# Substitutions in a Minibinder Against 14 kDa Phosphohistidine Phosphatase

The surface that the binder covered on 14 kDa phosphohistidine phosphatase comprised a loop bearing a tyrosine, the acidic face of the helix that follows it, and neighbouring loops with nonpolar and aromatic side chains. The 66-residue binder laid its first helix across this patch, with further contacts from its third helix and the loop leading into it. All structures were generated by a model, and all effects on binding were predicted from them rather than measured.

Target sequence: MAAEQLSGIPSVDIDPDGVFKYVLIRVRPAGAMAAREIVRGHAWAEYHADIYDKTAAEIEKQGYDCECLGGGRISHQSKEKKIHVYGYSVGFGRAKHSVSTKILKDEYPDYAVTWADEGY

Starting binder sequence: GLSPEERRERIRDIVDALLVFIRRRVRAGREDAITRAAARLALRLSREAQARIGPGSQRLLQRLAQ

The two are predicted to dock like this:
Amino acid sequence: MAAEQLSGIPSVDIDPDGVFKYVLIRVRPAGAMAAREIVRGHAWAEYHADIYDKTAAEIEKQGYDCECLGGGRISHQSKEKKIHVYGYSVGFGRAKHSVSTKILKDEYPDYAVTWADEGY
Amino acid sequence: GLSPEERRERIRDIVDALLVFIRRRVRAGREDAITRAAARLALRLSREAQARIGPGSQRLLQRLAQ
């Protein structure tokens, strides 16, 4: 089913430490009604567009449709077990950070996960 | 005023928006003069911003800029 087909796509893939750009992505198997949101954030990317392009290319090869739902920045402090998401992508818009934090909290249940719309 | 790094960050935002625009046009099959001009601008601005475009986007921009 759609959920089983998505099991090989992690809900979260973020670098372990730092402040870097992130995107919120909707993933849907072709022709399916069900979709899942995923979070991707990486320090190698100077641009939200490059995070999305790389992720979408990998996922679309597996037969899924992707849509970027916006972006921002993510602060990951693994030692302190803190994640903070904020800001926006000029090109994609602001991610709904409340959705991103719910996904992150499910992946990191022992973390303090917070968000703000403000920030750059 | 803006520090040099703050100015580069603002230019990076412009490049990011150009990449989104270019990708959407390419996906729609519109590799026209507007898309190619946007690609040339993104390449020039990325150099000014002293920030790397990802390898896939770099290849796409260079192809469009020809």

Each mutant was made from, and compared with, the running best, initially the starting design. Target residues are labelled as such; all others belong to the binder.

## 1. R to G at position 12

Changing R to G at position 12 made the design far less likely to bind, by the model. In the first helix, R12 had formed a salt bridge with target E46 and rested against target Y47. The mutant could not be placed reliably on the target, perhaps because glycine offers neither contact and tends to loosen helices.

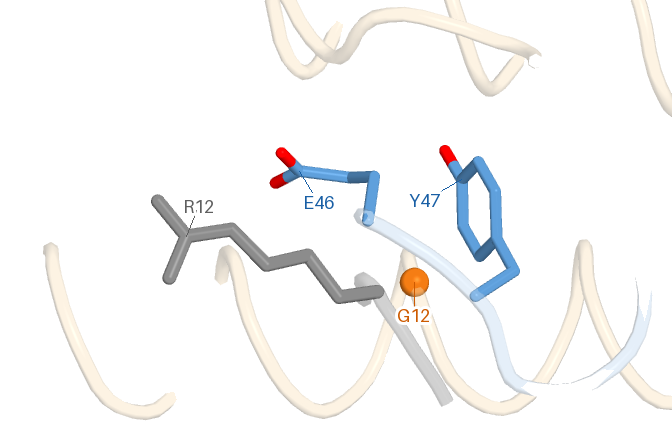
R to G at position 12 beside target E46 and Y47, with the old side chain in gray, the new residue in orange and target residues in blue. Dashes in these pictures mark polar contacts in a single prediction; the text goes by what most predictions agree on, which may be fewer bonds.

## 2. G to H at position 54

The substitution of G to H at position 54 was expected to hurt greatly. The backbone of this loop glycine had hydrogen-bonded to target D50, and with histidine no dependable complex emerged. The loop may need glycine's small size or conformational freedom.

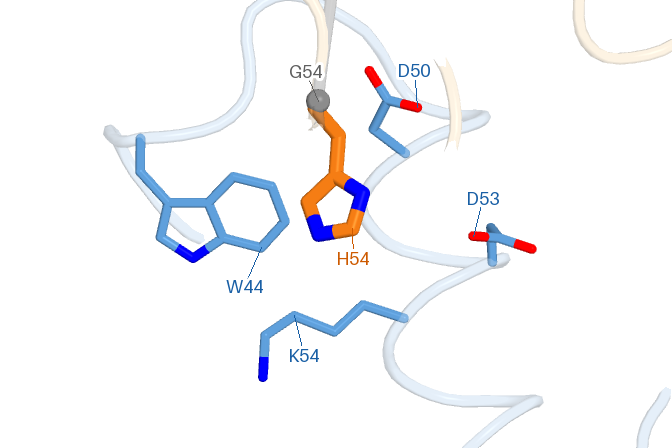
G to H at position 54, overlaid on the earlier design's pose, near target W44, D50, D53 and K54.

## 3. Positions 16, 19 and 23

Together, D to S at position 16, L to P at position 19 and R to Q at position 23 made predicted binding much less likely. Along the first helix, D16 had hydrogen-bonded to target H48 and A49, L19 had lain against target Y47 and A49, and R23 had paired with target D53. The model found no convincing arrangement for the mutant. Proline may have disrupted the helix, but its effect was not isolated.

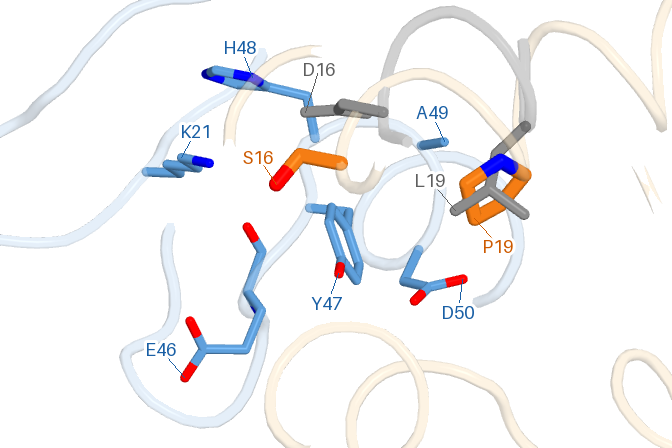
D to S at position 16 and L to P at position 19, overlaid on the earlier design's pose, near target K21 and E46 through D50.

## 4. Positions 36, 51 and 57

A mutant combining R to K at position 36, A to G at position 51 and S to R at position 57 was more likely to bind, by the model, and became the running best. In the third helix, S57 had hydrogen-bonded to target D50; R57 formed salt bridges with target D50 and D53 and a hydrogen bond to the backbone of target A49. In the loop, A51 had rested on target E46, whereas G51 only grazed target E46 and Y47. Position 36, in the second helix, had no persistent contact before or after.

Nearby, the R52 backbone gained a hydrogen bond to target E46, while I53 lost its packing against target Y47 and G54 its bond to target D50. A long cationic side chain plausibly suited the acidic helix, although no one substitution could be credited.

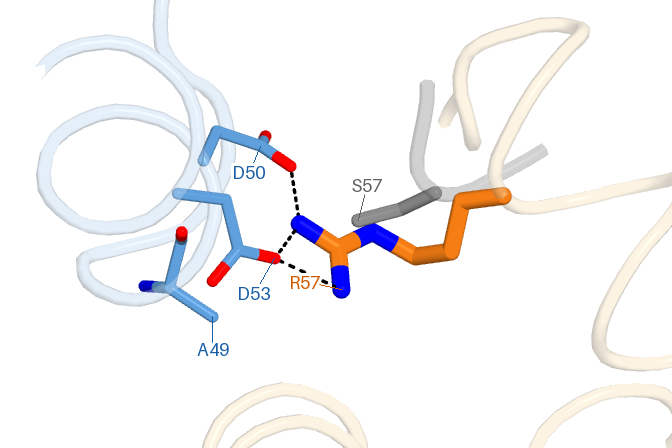
S to R at position 57 beside target A49, D50 and D53.

## 5. I to F at position 53

The change of I to F at position 53 was expected to help, and it was carried forward. The loop isoleucine had only brushed target Y47, but phenylalanine packed against it, probably because a broad ring better covers a tyrosine. G54 regained its hydrogen bond to target D50, while R12 lost its contacts with target E46.

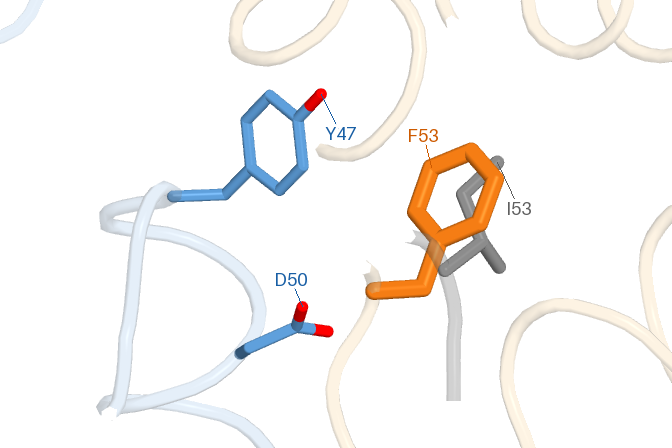
I to F at position 53 with target Y47 and D50.

## 6. R to V at position 23

With R to V at position 23, the model judged binding far less likely. Arginine had lain against target Y52 and D53 and formed a salt bridge with the latter, which the short, uncharged valine scarcely reached. G54 also lost its bond to target D50, and a restored salt bridge between R12 and target E46 evidently did not compensate.

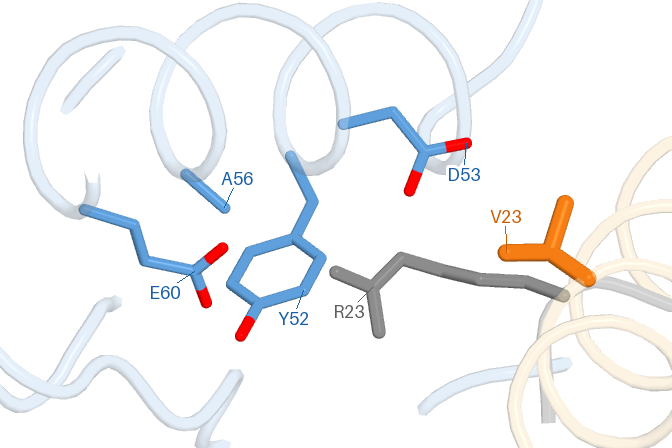
R to V at position 23 near target Y52, D53, A56 and E60.

## 7. F to Y at position 53

Substituting F to Y at position 53 left the predicted likelihood of binding about the same, so F53 stayed. Both rings sat against target Y47, and the added hydroxyl appeared to contribute little.

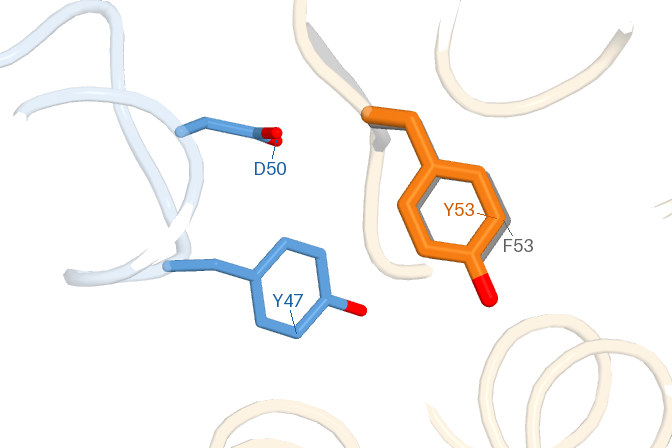
F to Y at position 53 alongside target Y47 and D50.

## 8. D to E at position 16

The conservative change of D to E at position 16 was expected to hurt. Glutamate kept the packing against target Y47 and H48, the hydrogen bond to target H48 and those to the backbone of target H48 and A49. However, it lost a salt bridge that aspartate made with target K21 in the running best. The longer side chain may have fitted this polar site less comfortably.

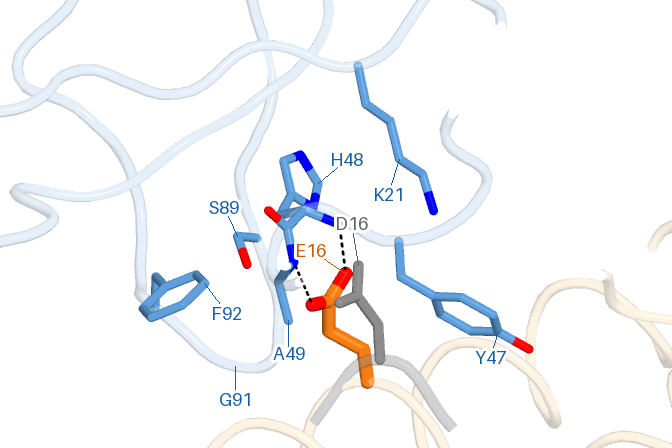
D to E at position 16 among target residues including K21, Y47, H48 and A49.

## 9. L to W at position 19

By the model, L to W at position 19 left the design much less likely to bind. Leucine had fitted against target Y47 and A49, whereas the mutant had no reliable bound position. The indole ring was probably too large for that space.

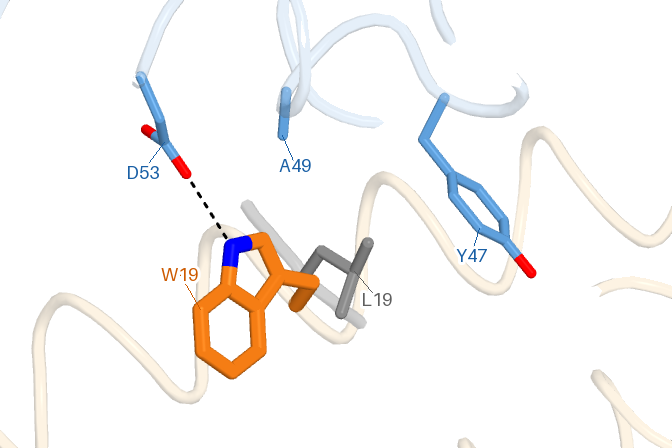
L to W at position 19 near target Y47, A49 and D53.

## 10. R to H at position 12

Exchanging R to H at position 12 was expected to hurt badly. Like arginine, histidine lay against target Y47, and it added a hydrogen bond to target E46, although R10 lost its packing against target Y120. These modest changes did not explain so large an effect.

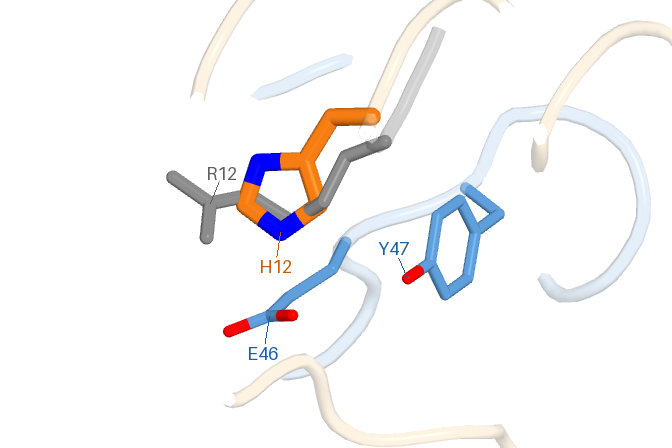
R to H at position 12 beside target E46 and Y47.

## 11. R to F at position 12

The mutant with R to F at position 12 was less likely to bind, by the model. Phenylalanine kept the contact with target Y47 and also met target E46, while S46 gained a hydrogen bond to target Y47, so the contacts gave no clear reason. Since glycine, histidine and phenylalanine all fell short, the position may favor arginine's combination of reach and charge.

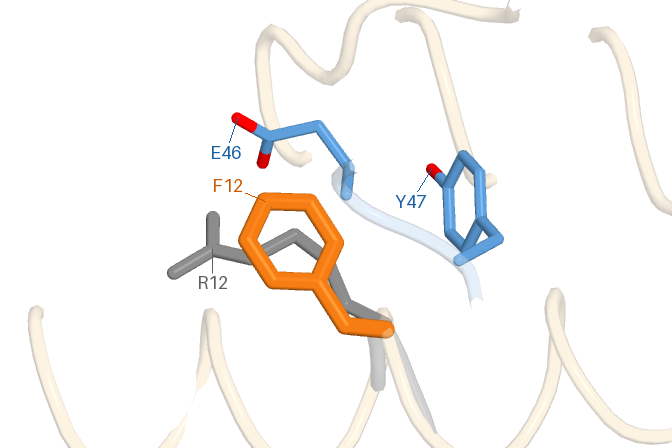
R to F at position 12 with target E46 and Y47.

## 12. V to F at position 15

Predicted binding became far less likely after V to F at position 15. Valine had pressed against target Y47 from the first helix, and the mutant could not be positioned with confidence. As at position 19, crowding was a plausible cause.

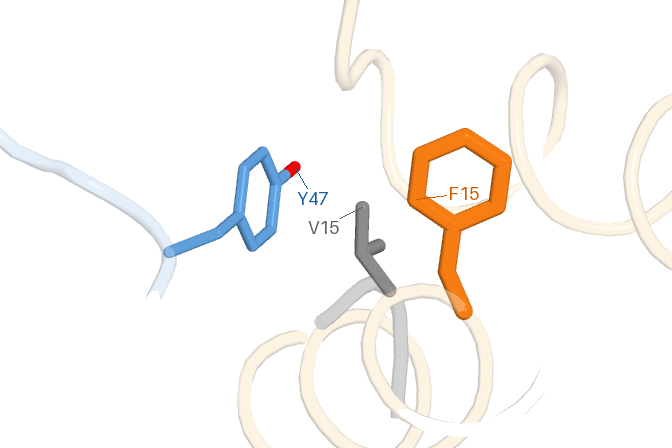
V to F at position 15 next to target Y47.

## 13. V to A at position 20

Shortening V to A at position 20 was expected to hurt severely. Either residue contacted target G91 and F92 from the first helix, so no lost partner accounted for the result. Alanine may simply have filled this nonpolar site less completely.

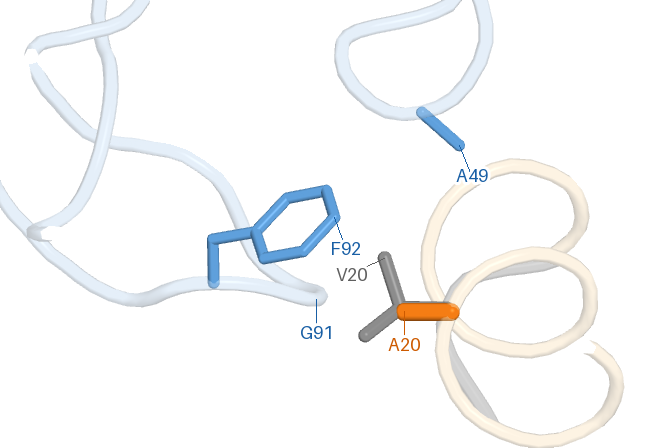
V to A at position 20 near target A49, G91 and F92.

## 14. S to N at position 46

The model found the mutant with S to N at position 46 more likely to bind, and it became the running best. From the second helix, serine had hardly reached target Y47; asparagine both lay against it and hydrogen-bonded to it, presumably owing to its longer polar side chain. The salt bridge between R12 and target E46 also returned.

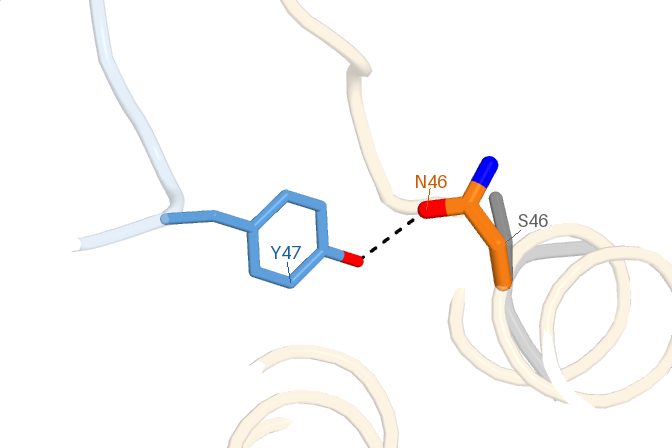
S to N at position 46 beside target Y47.

## 15. Positions 12, 50 and 57

Combining R to H at position 12, Q to N at position 50 and R to A at position 57 was expected to hurt greatly. H12 still met target Y47 but lacked the salt bridge to target E46, and A57 gave up those to target D50 and D53. In the loop, N50 lost a faint contact with target E46. New salt bridges from E9 to target R73 and from D16 to target K21 apparently did not offset this. Because H12 alone had been costly earlier, the share of the other substitutions remained uncertain.

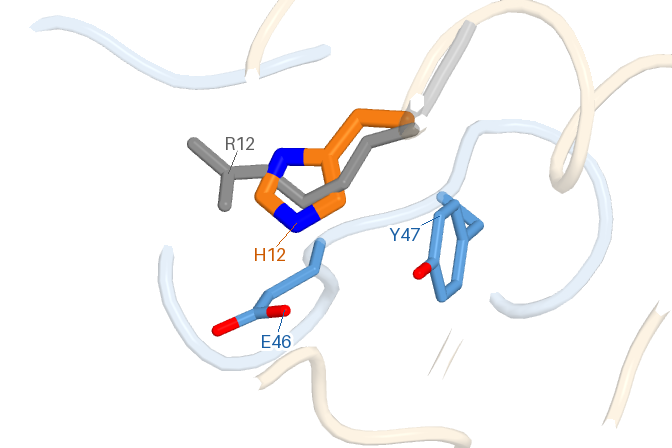
R to H at position 12 near target E46 and Y47.

## 16. Positions 10, 27 and 55

With R to Y at position 10, R to K at position 27 and P to M at position 55, the design was less likely to bind, by the model. In the first helix, R10 had packed against and hydrogen-bonded to target Y120, and R27 had paired with target E60; in the loop, P55 had rested on target W44. None of the replacements held a lasting contact, and R52 lost its hydrogen bond to the backbone of target W44, although D16 gained a salt bridge to target K21. Any of the losses could have contributed.

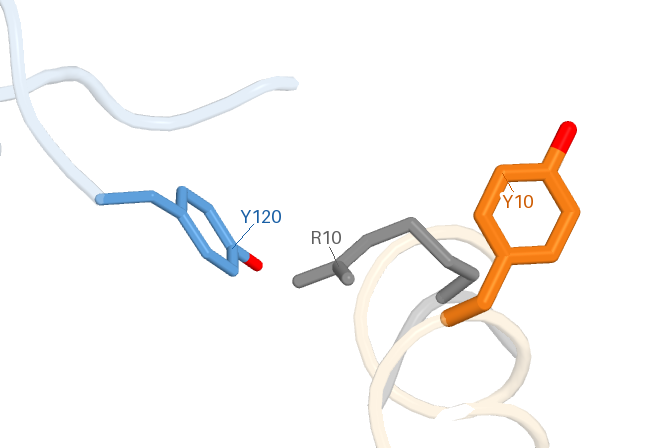
R to Y at position 10 with target Y120.

## What the predictions favored

Mutant 14 was the best overall and, by the model, far more likely to bind than the starting design. It carried K36, N46, G51, F53 and R57, and its interface was predicted with confidence.

Final binder sequence: GLSPEERRERIRDIVDALLVFIRRRVRAGREDAITKAAARLALRLNREAQGRFGPGRQRLLQRLAQ

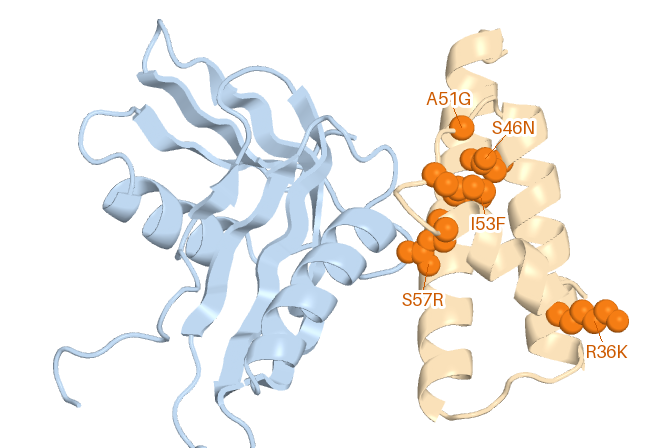
The final complex, with the target in pale blue, the binder in pale orange and side chains that differ from the start as orange spheres.

The predictions favored surrounding target Y47 with side chains sized to their positions: aliphatic V15 and L19, an aromatic ring at 53 and asparagine at 46. They preferred arginine facing the acidic residues, at 12 near target E46, at 23 near target D53 and, on the evidence of combined substitutions only, at 57 near target D50 and D53. Aspartate at 16 suited the polar site at target H48 and A49, and valine at 20 suited target G91 and F92. R10, R27 and P55 were supported only as a group.

The predictions disfavored bulky rings at 15 and 19, a longer acid at 16, a smaller side chain at 20, histidine in place of G54 and the loss of arginine at 12 or 23.